The target is CDP-6-deoxy-delta-3,4-glucoseen reductase from Pseudomonadota.

Target sequence: MNASVIALDRLLDERRVWKGQAQKTPSSSQPSGHSRLDASLPSGGWPEAALSEILLPRPGLGELQLLWPTLARLSQAGERLLLIAPPFLPYAPAWQLAGIDLHCLEIVHANEEDALWAAEQCLRSGSCGAVLCWPEHASDRALRRLQVAAETGQTLGFAYRPASAAHNPSPAALRLLLEGPAQVRVLKCRGGLAPARAIAL

Starting nanobody, numbered sequentially along the chain: QVQLVESGGGLVRPGGSLRLSCAASGSIGSFSSMGWYRQAPGKQRELVARIGYFGSTDYADSVKGRFTISRDNAKNAVYLQMNSLKPEDTAVYYCNAIGGVFRPINYWGQGTQVTVSS

Backbone model:
């Protein structure tokens, strides 16, 4: 079957057709707060107005701590932070110690389909600094809608998904796989080639 | 100012078919679910069918296999294809839509009469 040939041809064409387009990926104003990760990303931080996926084999690999510098920065600037149907009960003192202003933190509870709808509305609204969701079984269409909503609302979107989702393509601008505590692999990054090696945070 | 406008009701013989339509106006936003309820004289309003934004469906047992719900998210519209109609399907059919991220907000149409009569 030749389906993979089409994807490979696109990757090879991008490498072979380089024309000095160093400025096609603008620098991001949204640092991750992890210097090694930021240095490895084409925009130097989270892709602006876009969906970033965080894939993990199991909870407890630092997946929330990965975002804590970002969430602290946004909340201290007065931006709203939305947690859409988190699969855990947030422990407020831990978030406070990370520097997150809890007055900016809001939680939406919903089943998985309604959670995807809510994430899309919040992303599209332009009223939030960041929207976090846990779309375990989201289709490509649902993820594409989240990506478009993030663009429309100029909002950072973060989707936590199981590691098995790495086996399928995704419209997200950035895909990270947590391989262990404080260790991430970039599976996809818009505007550049993904680094070959995992990154220590 | 959301308004739900139903159409497609009418009189039909048993075994016949009707297609109900409902479109929302006065709102740019979308709905997490849309659906149809019905109320026969002297009875309580009951769910007929409901469809989520991404296509999940829920049908009353009495209509499974005969009715099909669909929605068009771009038009904020919902449709009910009713096949193999029976006299017990006779009722006023109401369009319902649910919006609101933090608190559910129910919107209702004014209803359209469906009469199944020999």
């Amino acid at each position: 079957m030749n389906a993979s040939v089409i994807a490979l041809d696109r990757l090879l064409d991008e490498r072979r057709v380089w024309k000095g387009q160093a400025q096609k990926t603008p620098s991001s104003s949204q640092p991750s707060g992890h210097s090694r990760l930021d240095a490895s990303l084409p925009s130097g931080g989270w892709p602006e107005a876009a969906l970033s996926e965080i894939l993990l084999p199991r909870p407890g690999l630092g997946e929330l701590q990965l975002l804590w510098p970002t969430l602290a920065r946004l909340s201290q600037a007065g931006e709203r932070l939305l947690l859409i149907a988190p699969p855990f009960l947030p422990y407020a003192p831990a978030w406070q110690l990370a520097g997150i202003d809890l007055h900016c933190l809001e939680i939406v509870h919903a089943n998985e389909e309604d959670a995807l709808w809510a994430a899309e509305q919040c992303l599209r609204s332009g009223s939030c600094g960041a929207v976090l969701c846990w779309p375990e079984h989201a289709s490509d269409r649902a993820l594409r809608r989240l990506q478009v909503a993030a663009e429309t609302g100029q909002t950072l979107g973060f989707a936590y998904r199981p590691a098995s989702a790495a086996h399928n393509p995704s419209p997200a601008a950035l895909r990270l796989l947590l391989e262990g505590p404080a260790q991430v692999r970039v599976l996809k990054c818009r505007g550049g080639l993904a680094p070959a090696r995992a990154i220590a945070l | 100012q959301v308004q739900l406008v139903e159409s497609g009701g009418g009189l039909v013989r048993p075994g016949g078919s009707l297609r109900l339509s409902c479109a929302a106006s006065g709102s740019i936003g979308s709905f997490s679910s849309m659906g149809w309820y019905r109320q026969a004289p002297g009875k309580q309003r009951e769910l007929v069918a409901r469809i989520g934004y991404f296509g999940s469906t829920d049908y009353a047992d009495s209509v499974k296999g005969r009715f099909t719900i669909s929605r068009d998210n771009a038009k904020n519209a919902v449709y009910l294809q009713m096949n193999s109609l029976k006299p017990e399907d006779t009722a006023v059919y109401y369009c319902n839509a649910i919006g609101g991220v933090f608190r559910p907000i129910n919107y209702w149409g004014q209803g359209t009469q469906v009469t199944v009569s020999s």

Every structure and binding effect described here is predicted by computation rather than measured.

The first mutant carries F54H, in the binder's CDR2. Probably, going by the prediction, this swap leaves the binder holding the target far less tightly. In the parent, the best design so far, Phe54 lies against the target's Glu113, Leu116, Trp117 and Ala142 and makes a backbone hydrogen bond to Glu113. The mutant cannot be placed reliably on the target, which suggests that histidine's smaller, more polar ring suits this largely nonpolar patch poorly.

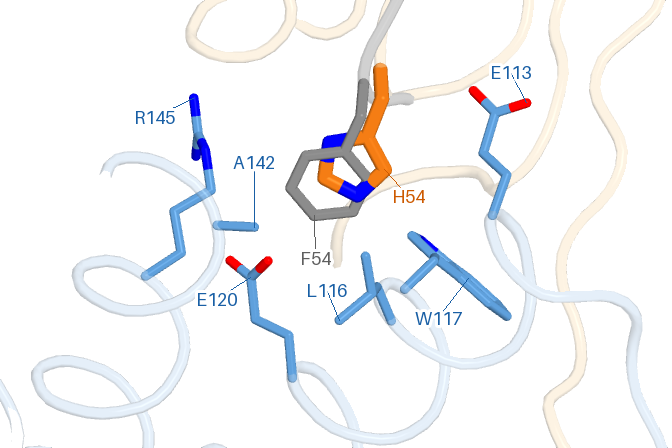
F54H is shown with the old side chain in gray, the new one in orange, and target residues including Glu113, Leu116, Trp117 and Ala142 in blue. The close-ups each come from a single predicted structure, whose polar contacts are dashed; some don't hold up in repeat predictions, and the text doesn't count them.

In our computational screen, S32P in CDR1 is predicted to weaken binding greatly. The parent's Ser32 rests on the target's Trp117, whereas the mutant has no dependable bound structure. Proline restricts the backbone and removes its amide hydrogen, either of which could disturb the loop.

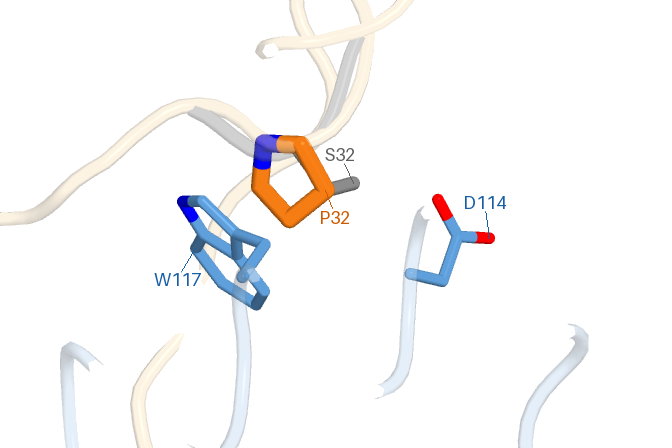
S32P is overlaid on the parent's pose beside target residues Asp114 and Trp117.

With S32D in place, predicted binding is much weaker than for the parent. Serine's contact with the target's Trp117 gives way to an uncertain placement of the whole binder. The target's Asp114 is nearby, so repulsion between negative charges is a plausible cause.

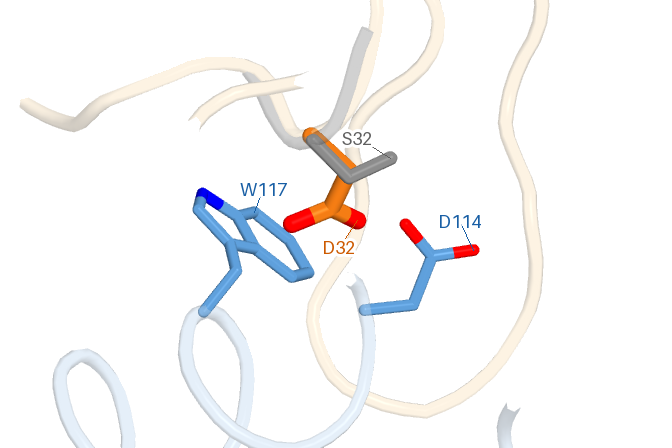
S32D is superimposed on the parent's pose, with the target's Asp114 and Trp117.

Introduce Y53K in CDR2 and what you get is a steep decline in predicted binding. The binder's Tyr53 lies against the target's Trp117, Glu120 and Arg145 and hydrogen-bonds to the glutamate and arginine. No convincing complex emerges with lysine. It could in principle pair with Glu120, but it lacks the flat ring and may be repelled by Arg145.

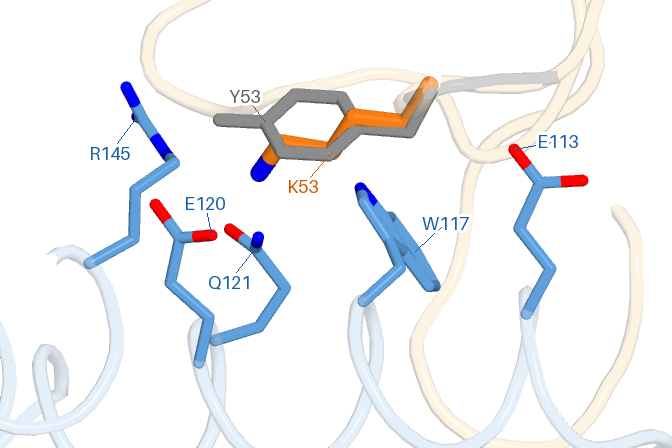
Y53K is laid onto the parent's pose among target residues including Trp117, Glu120 and Arg145.

Should F54N be adopted, the target is expected to be held far more weakly. Asparagine is short and polar, and probably cannot cover the target's Leu116, Trp117 and Ala142 as phenylalanine does. As with histidine, the binder's position is left unresolved.

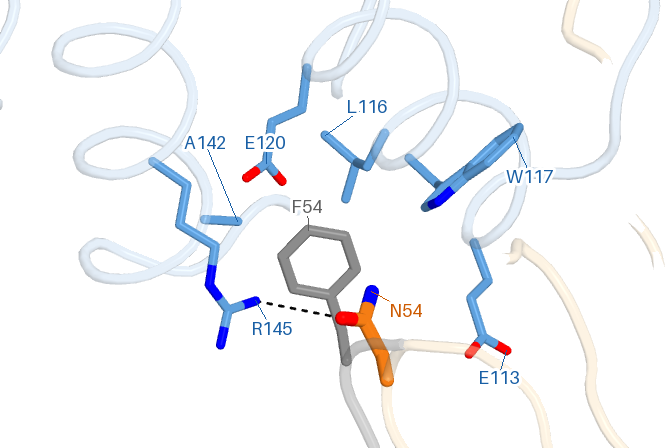
F54N appears with target residues including Glu113, Leu116, Trp117 and Ala142.

Seemingly, the S32L mutant's affinity, as computed, is far lower than the parent's. Leucine might look a better partner than serine for the target's Trp117, yet it yields no trustworthy complex. A branched, oily side chain may fit badly so close to the target's charged Asp114.

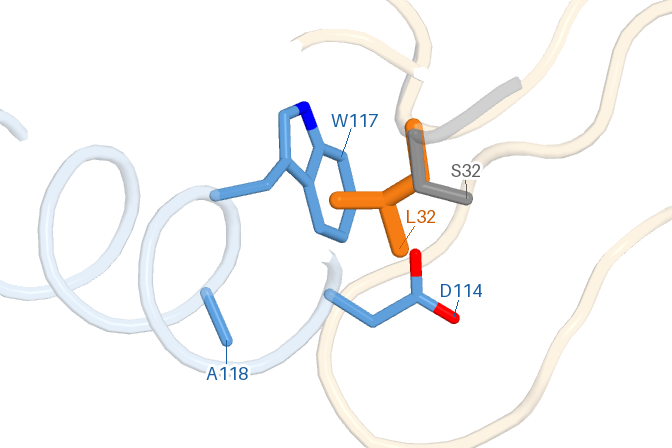
S32L is overlaid on the parent's pose near the target's Asp114, Trp117 and Ala118.

Probably, Y53H together with F54S leaves the modelled binder gripping the target much less tightly. The parent's large CDR2 rings cover the target's Leu116, Trp117, Ala142 and Arg145, and with both reduced the binder finds no clear seat. Neither swap is tested alone, so the loss cannot be divided between them.

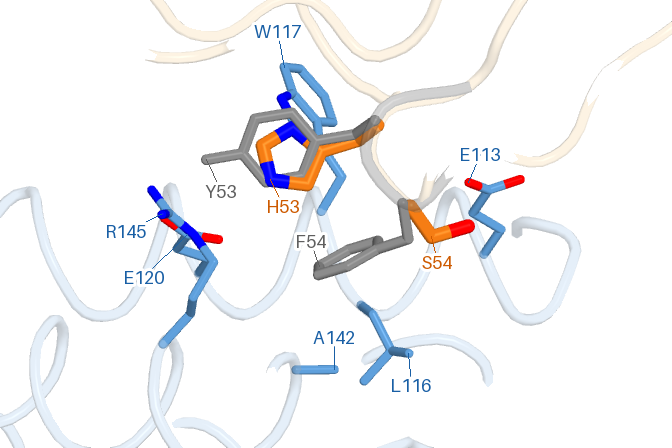
Y53H and F54S are laid onto the parent's pose, with target residues including Leu116, Trp117, Glu120 and Arg145.

In our computational screen, S32T is predicted to weaken binding sharply. Threonine keeps serine's hydroxyl and adds only a methyl group, yet the mutant cannot be positioned with any assurance. Branching right beside the backbone may be awkward where serine meets the target's Trp117.

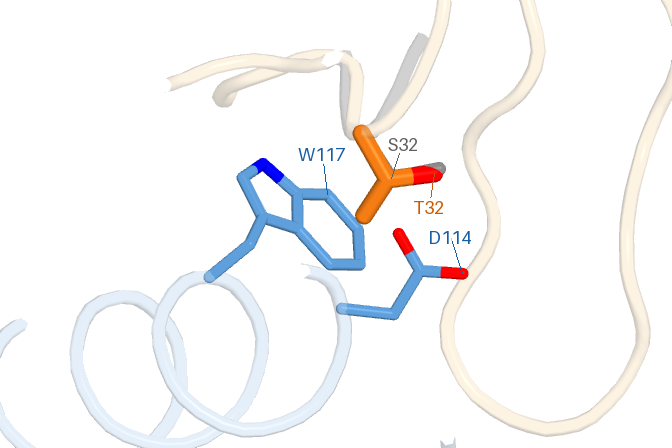
S32T is superimposed on the parent's pose next to target residues Asp114 and Trp117.

With F31P and S32P in place, computed binding is far weaker than for the parent. The binder's Phe31 only grazes the target's Trp117, while Ser32 sits against it. Consecutive prolines give no reliable complex, perhaps because they distort CDR1. Since S32P is already damaging alone, this says little about F31P, and the starting design remains the parent.

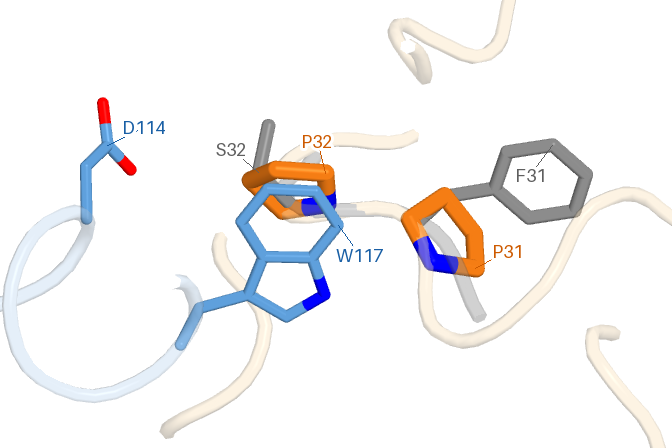
F31P and S32P are overlaid on the parent's pose by the target's Asp114 and Trp117.

Introduce S32K and what you get is an improvement in predicted binding. Like serine, Lys32 rests on the target's Trp117. Its flexible, unbranched chain can plausibly lie along the ring while bringing a positive charge near the target's Asp114, although no salt bridge appears. That reading also fits the poor results with rigid proline, acidic aspartate, and branched leucine and threonine. This mutant becomes the parent.

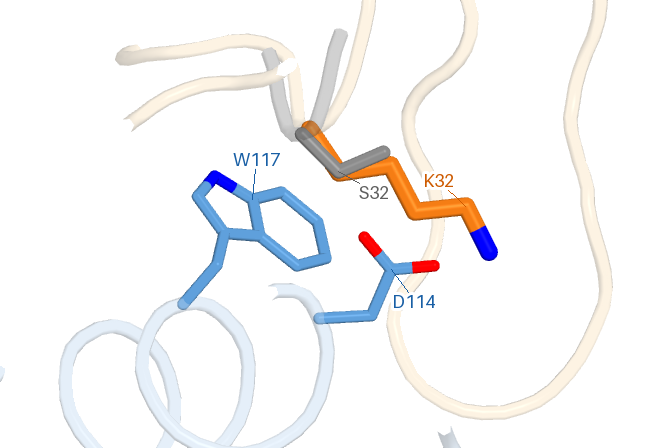
S32K is shown with target residues Asp114 and Trp117.

Should G52Y be adopted in CDR2, the target is predicted to be held more weakly. Glycine and tyrosine alike make only marginal contact with the target's Glu113. Elsewhere, however, the binder's Ser30 loses its hydrogen bonds to the target's Trp117 and Gln121, and the binder's Phe54 loses its backbone hydrogen bond to Glu113. The added bulk seems to displace the loops, and Gly52 stays.

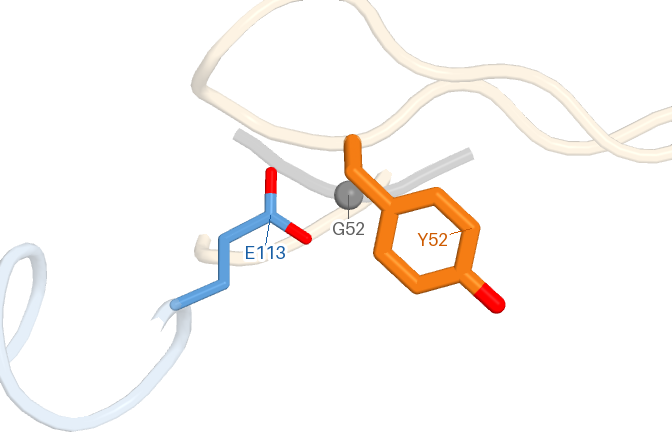
G52Y is shown beside the target's Glu113.

Seemingly, the G99A mutant's predicted affinity is higher than the parent's. This CDR3 position just brushes the target's Trp117, both before and after the swap. The binder's Lys32 now also lies against the target's Asp114, while the binder's Tyr53 gives up its packing and hydrogen bond with the target's Glu120. This exchange does not clearly explain the gain, though alanine may steady the loop by limiting backbone freedom. G99A joins S32K in the parent.

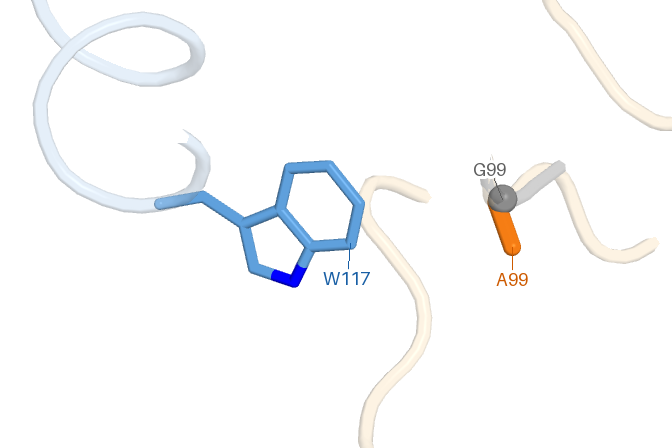
G99A is shown next to the target's Trp117.

Probably, S56H in CDR2 leaves the modelled binder holding the target less tightly. The parent's Ser56 makes both backbone and side-chain hydrogen bonds to the target's Glu113. Histidine still hydrogen-bonds to that glutamate and presses against it, but the backbone bonds at binder positions 54, 55 and 56 all disappear. The larger side chain may push the loop away. Renewed contact between the binder's Tyr53 and the target's Glu120 does not compensate, and serine is kept.

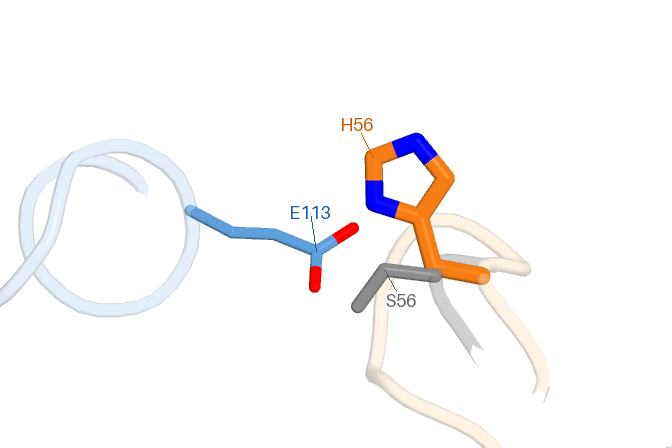
S56H appears with target residue Glu113.

In our computational screen, F31S is predicted to weaken binding severely. Either side chain only skims the target's Trp117. The binder gains a salt bridge from Lys32 to the target's Asp114 and restores Tyr53's contacts with the target's Glu120, but its Ser56 loses the backbone hydrogen bond to the target's Glu113. These changes hardly account for so large a drop. Phe31 may support CDR1 from within, and it is retained.

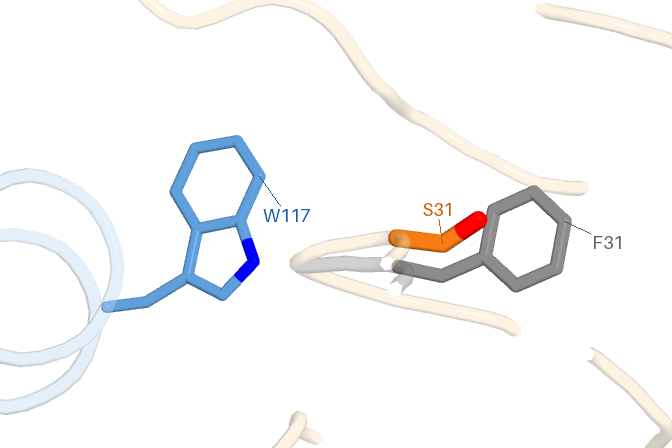
F31S appears with target residue Trp117.

With F54Y and G55N in place, predicted binding is stronger than for the parent. In that parent, Phe54 lies against the target's Glu113, Leu116, Ala142 and Arg145, and Tyr54 keeps the same partners. Both swapped positions preserve their backbone hydrogen bonds to Glu113, and the binder's Tyr53 regains its packing and hydrogen bond with the target's Glu120. Tyrosine retains the six-membered ring that histidine, asparagine and serine lack, which may be why it is accepted. Neither swap can be credited separately, and both pass into the parent.

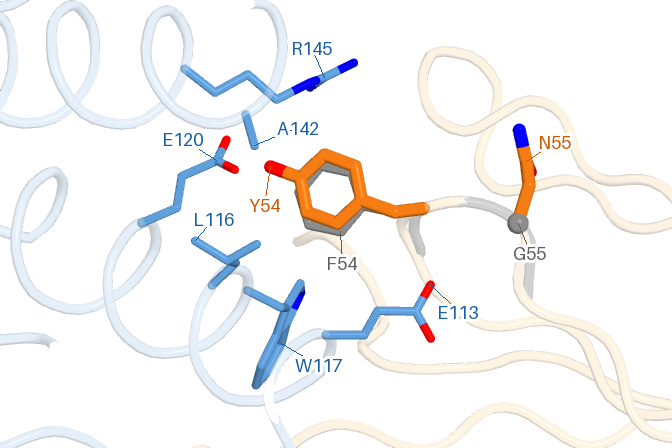
F54Y and G55N are shown with target residues including Glu113, Leu116, Glu120, Ala142 and Arg145.

Introduce V101I in CDR3 and what you get is a large decline in computed binding. The binder's Val101 nestles among the target's Val108, Trp117, Ala118, Gln121 and Cys122. Isoleucine, although larger, loses touch with Ala118, suggesting that it cannot settle as deeply. In the binder's CDR2, Tyr54 gains a hydrogen bond to the target's Glu120, but Ser56 loses its backbone bond to the target's Glu113. Valine stays.

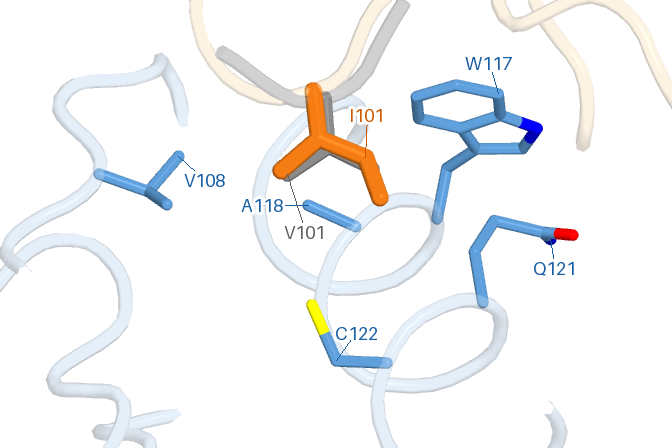
V101I is shown among the target's Val108, Trp117, Ala118, Gln121 and Cys122.

Should F31L and N55H be adopted, the target is expected to be held much more weakly. Locally little changes: Leu31 still grazes the target's Trp117, and His55 keeps the backbone hydrogen bond to the target's Glu113. The binder's Tyr54 gains contact with Trp117 and a hydrogen bond to the target's Glu120, while its Tyr53 lets go of Glu120 and its Ser56 loses the backbone bond to Glu113. Removing Phe31 may again be costly, but either swap could be responsible, and neither is kept.

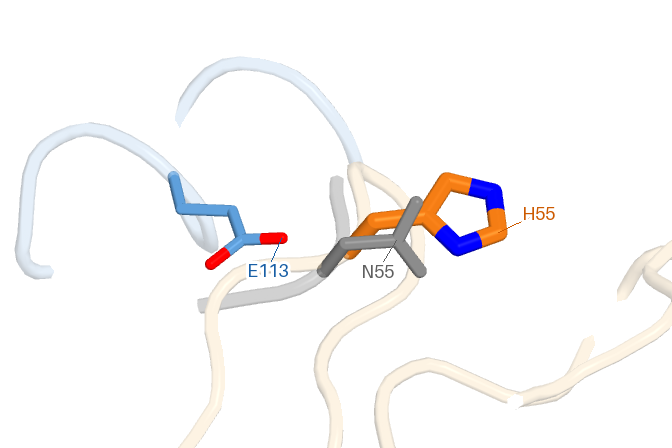
N55H is shown beside target residue Glu113.

The best design overall carries S32K, F54Y, G55N and G99A. Its interface is modelled with confidence, and it is predicted to bind far better than the starting nanobody.

Final sequence: QVQLVESGGGLVRPGGSLRLSCAASGSIGSFKSMGWYRQAPGKQRELVARIGYYNSTDYADSVKGRFTISRDNAKNAVYLQMNSLKPEDTAVYYCNAIAGVFRPINYWGQGTQVTVSS

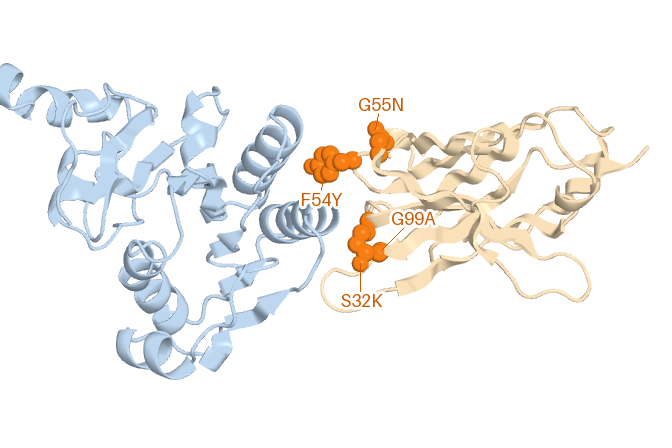
The whole final complex shows the target in pale blue and the binder in pale orange, with the side chains changed by S32K, F54Y, G55N and G99A as orange spheres.

The predictions favor a binder that surrounds the helical surface around the target's Trp117. In CDR1, Ser30 hydrogen-bonds to that tryptophan and to the target's Gln121, and position 32 does best with a long, unbranched, positive lysine beside the target's Asp114. CDR2 calls for large aromatic rings, with Tyr53 reaching the target's Glu120 and Arg145, and tyrosine or phenylalanine at 54 covering the target's Leu116 and Ala142. In CDR3, the compact Val101 fits between the target's Val108 and Ala118, while Phe102, which is never varied, lies on the target's Leu82, Glu106 and Val108.

The predictions also favor keeping the backbone hydrogen bonds between binder positions 54 to 56 and the target's Glu113, since every poorer mutant with an interpretable structure loses part of this network, even when it gains contacts elsewhere. Binder residues that scarcely meet the target matter too, with Phe31, Gly52 and Ala99 preferred, and Asn55 is favored in company with Tyr54. The swaps to avoid in the binder are proline, acidic or branched residues at 32, lysine at 53, smaller polar residues at 54, loss of the ring at 31, and extra bulk at 52, 56 or 101.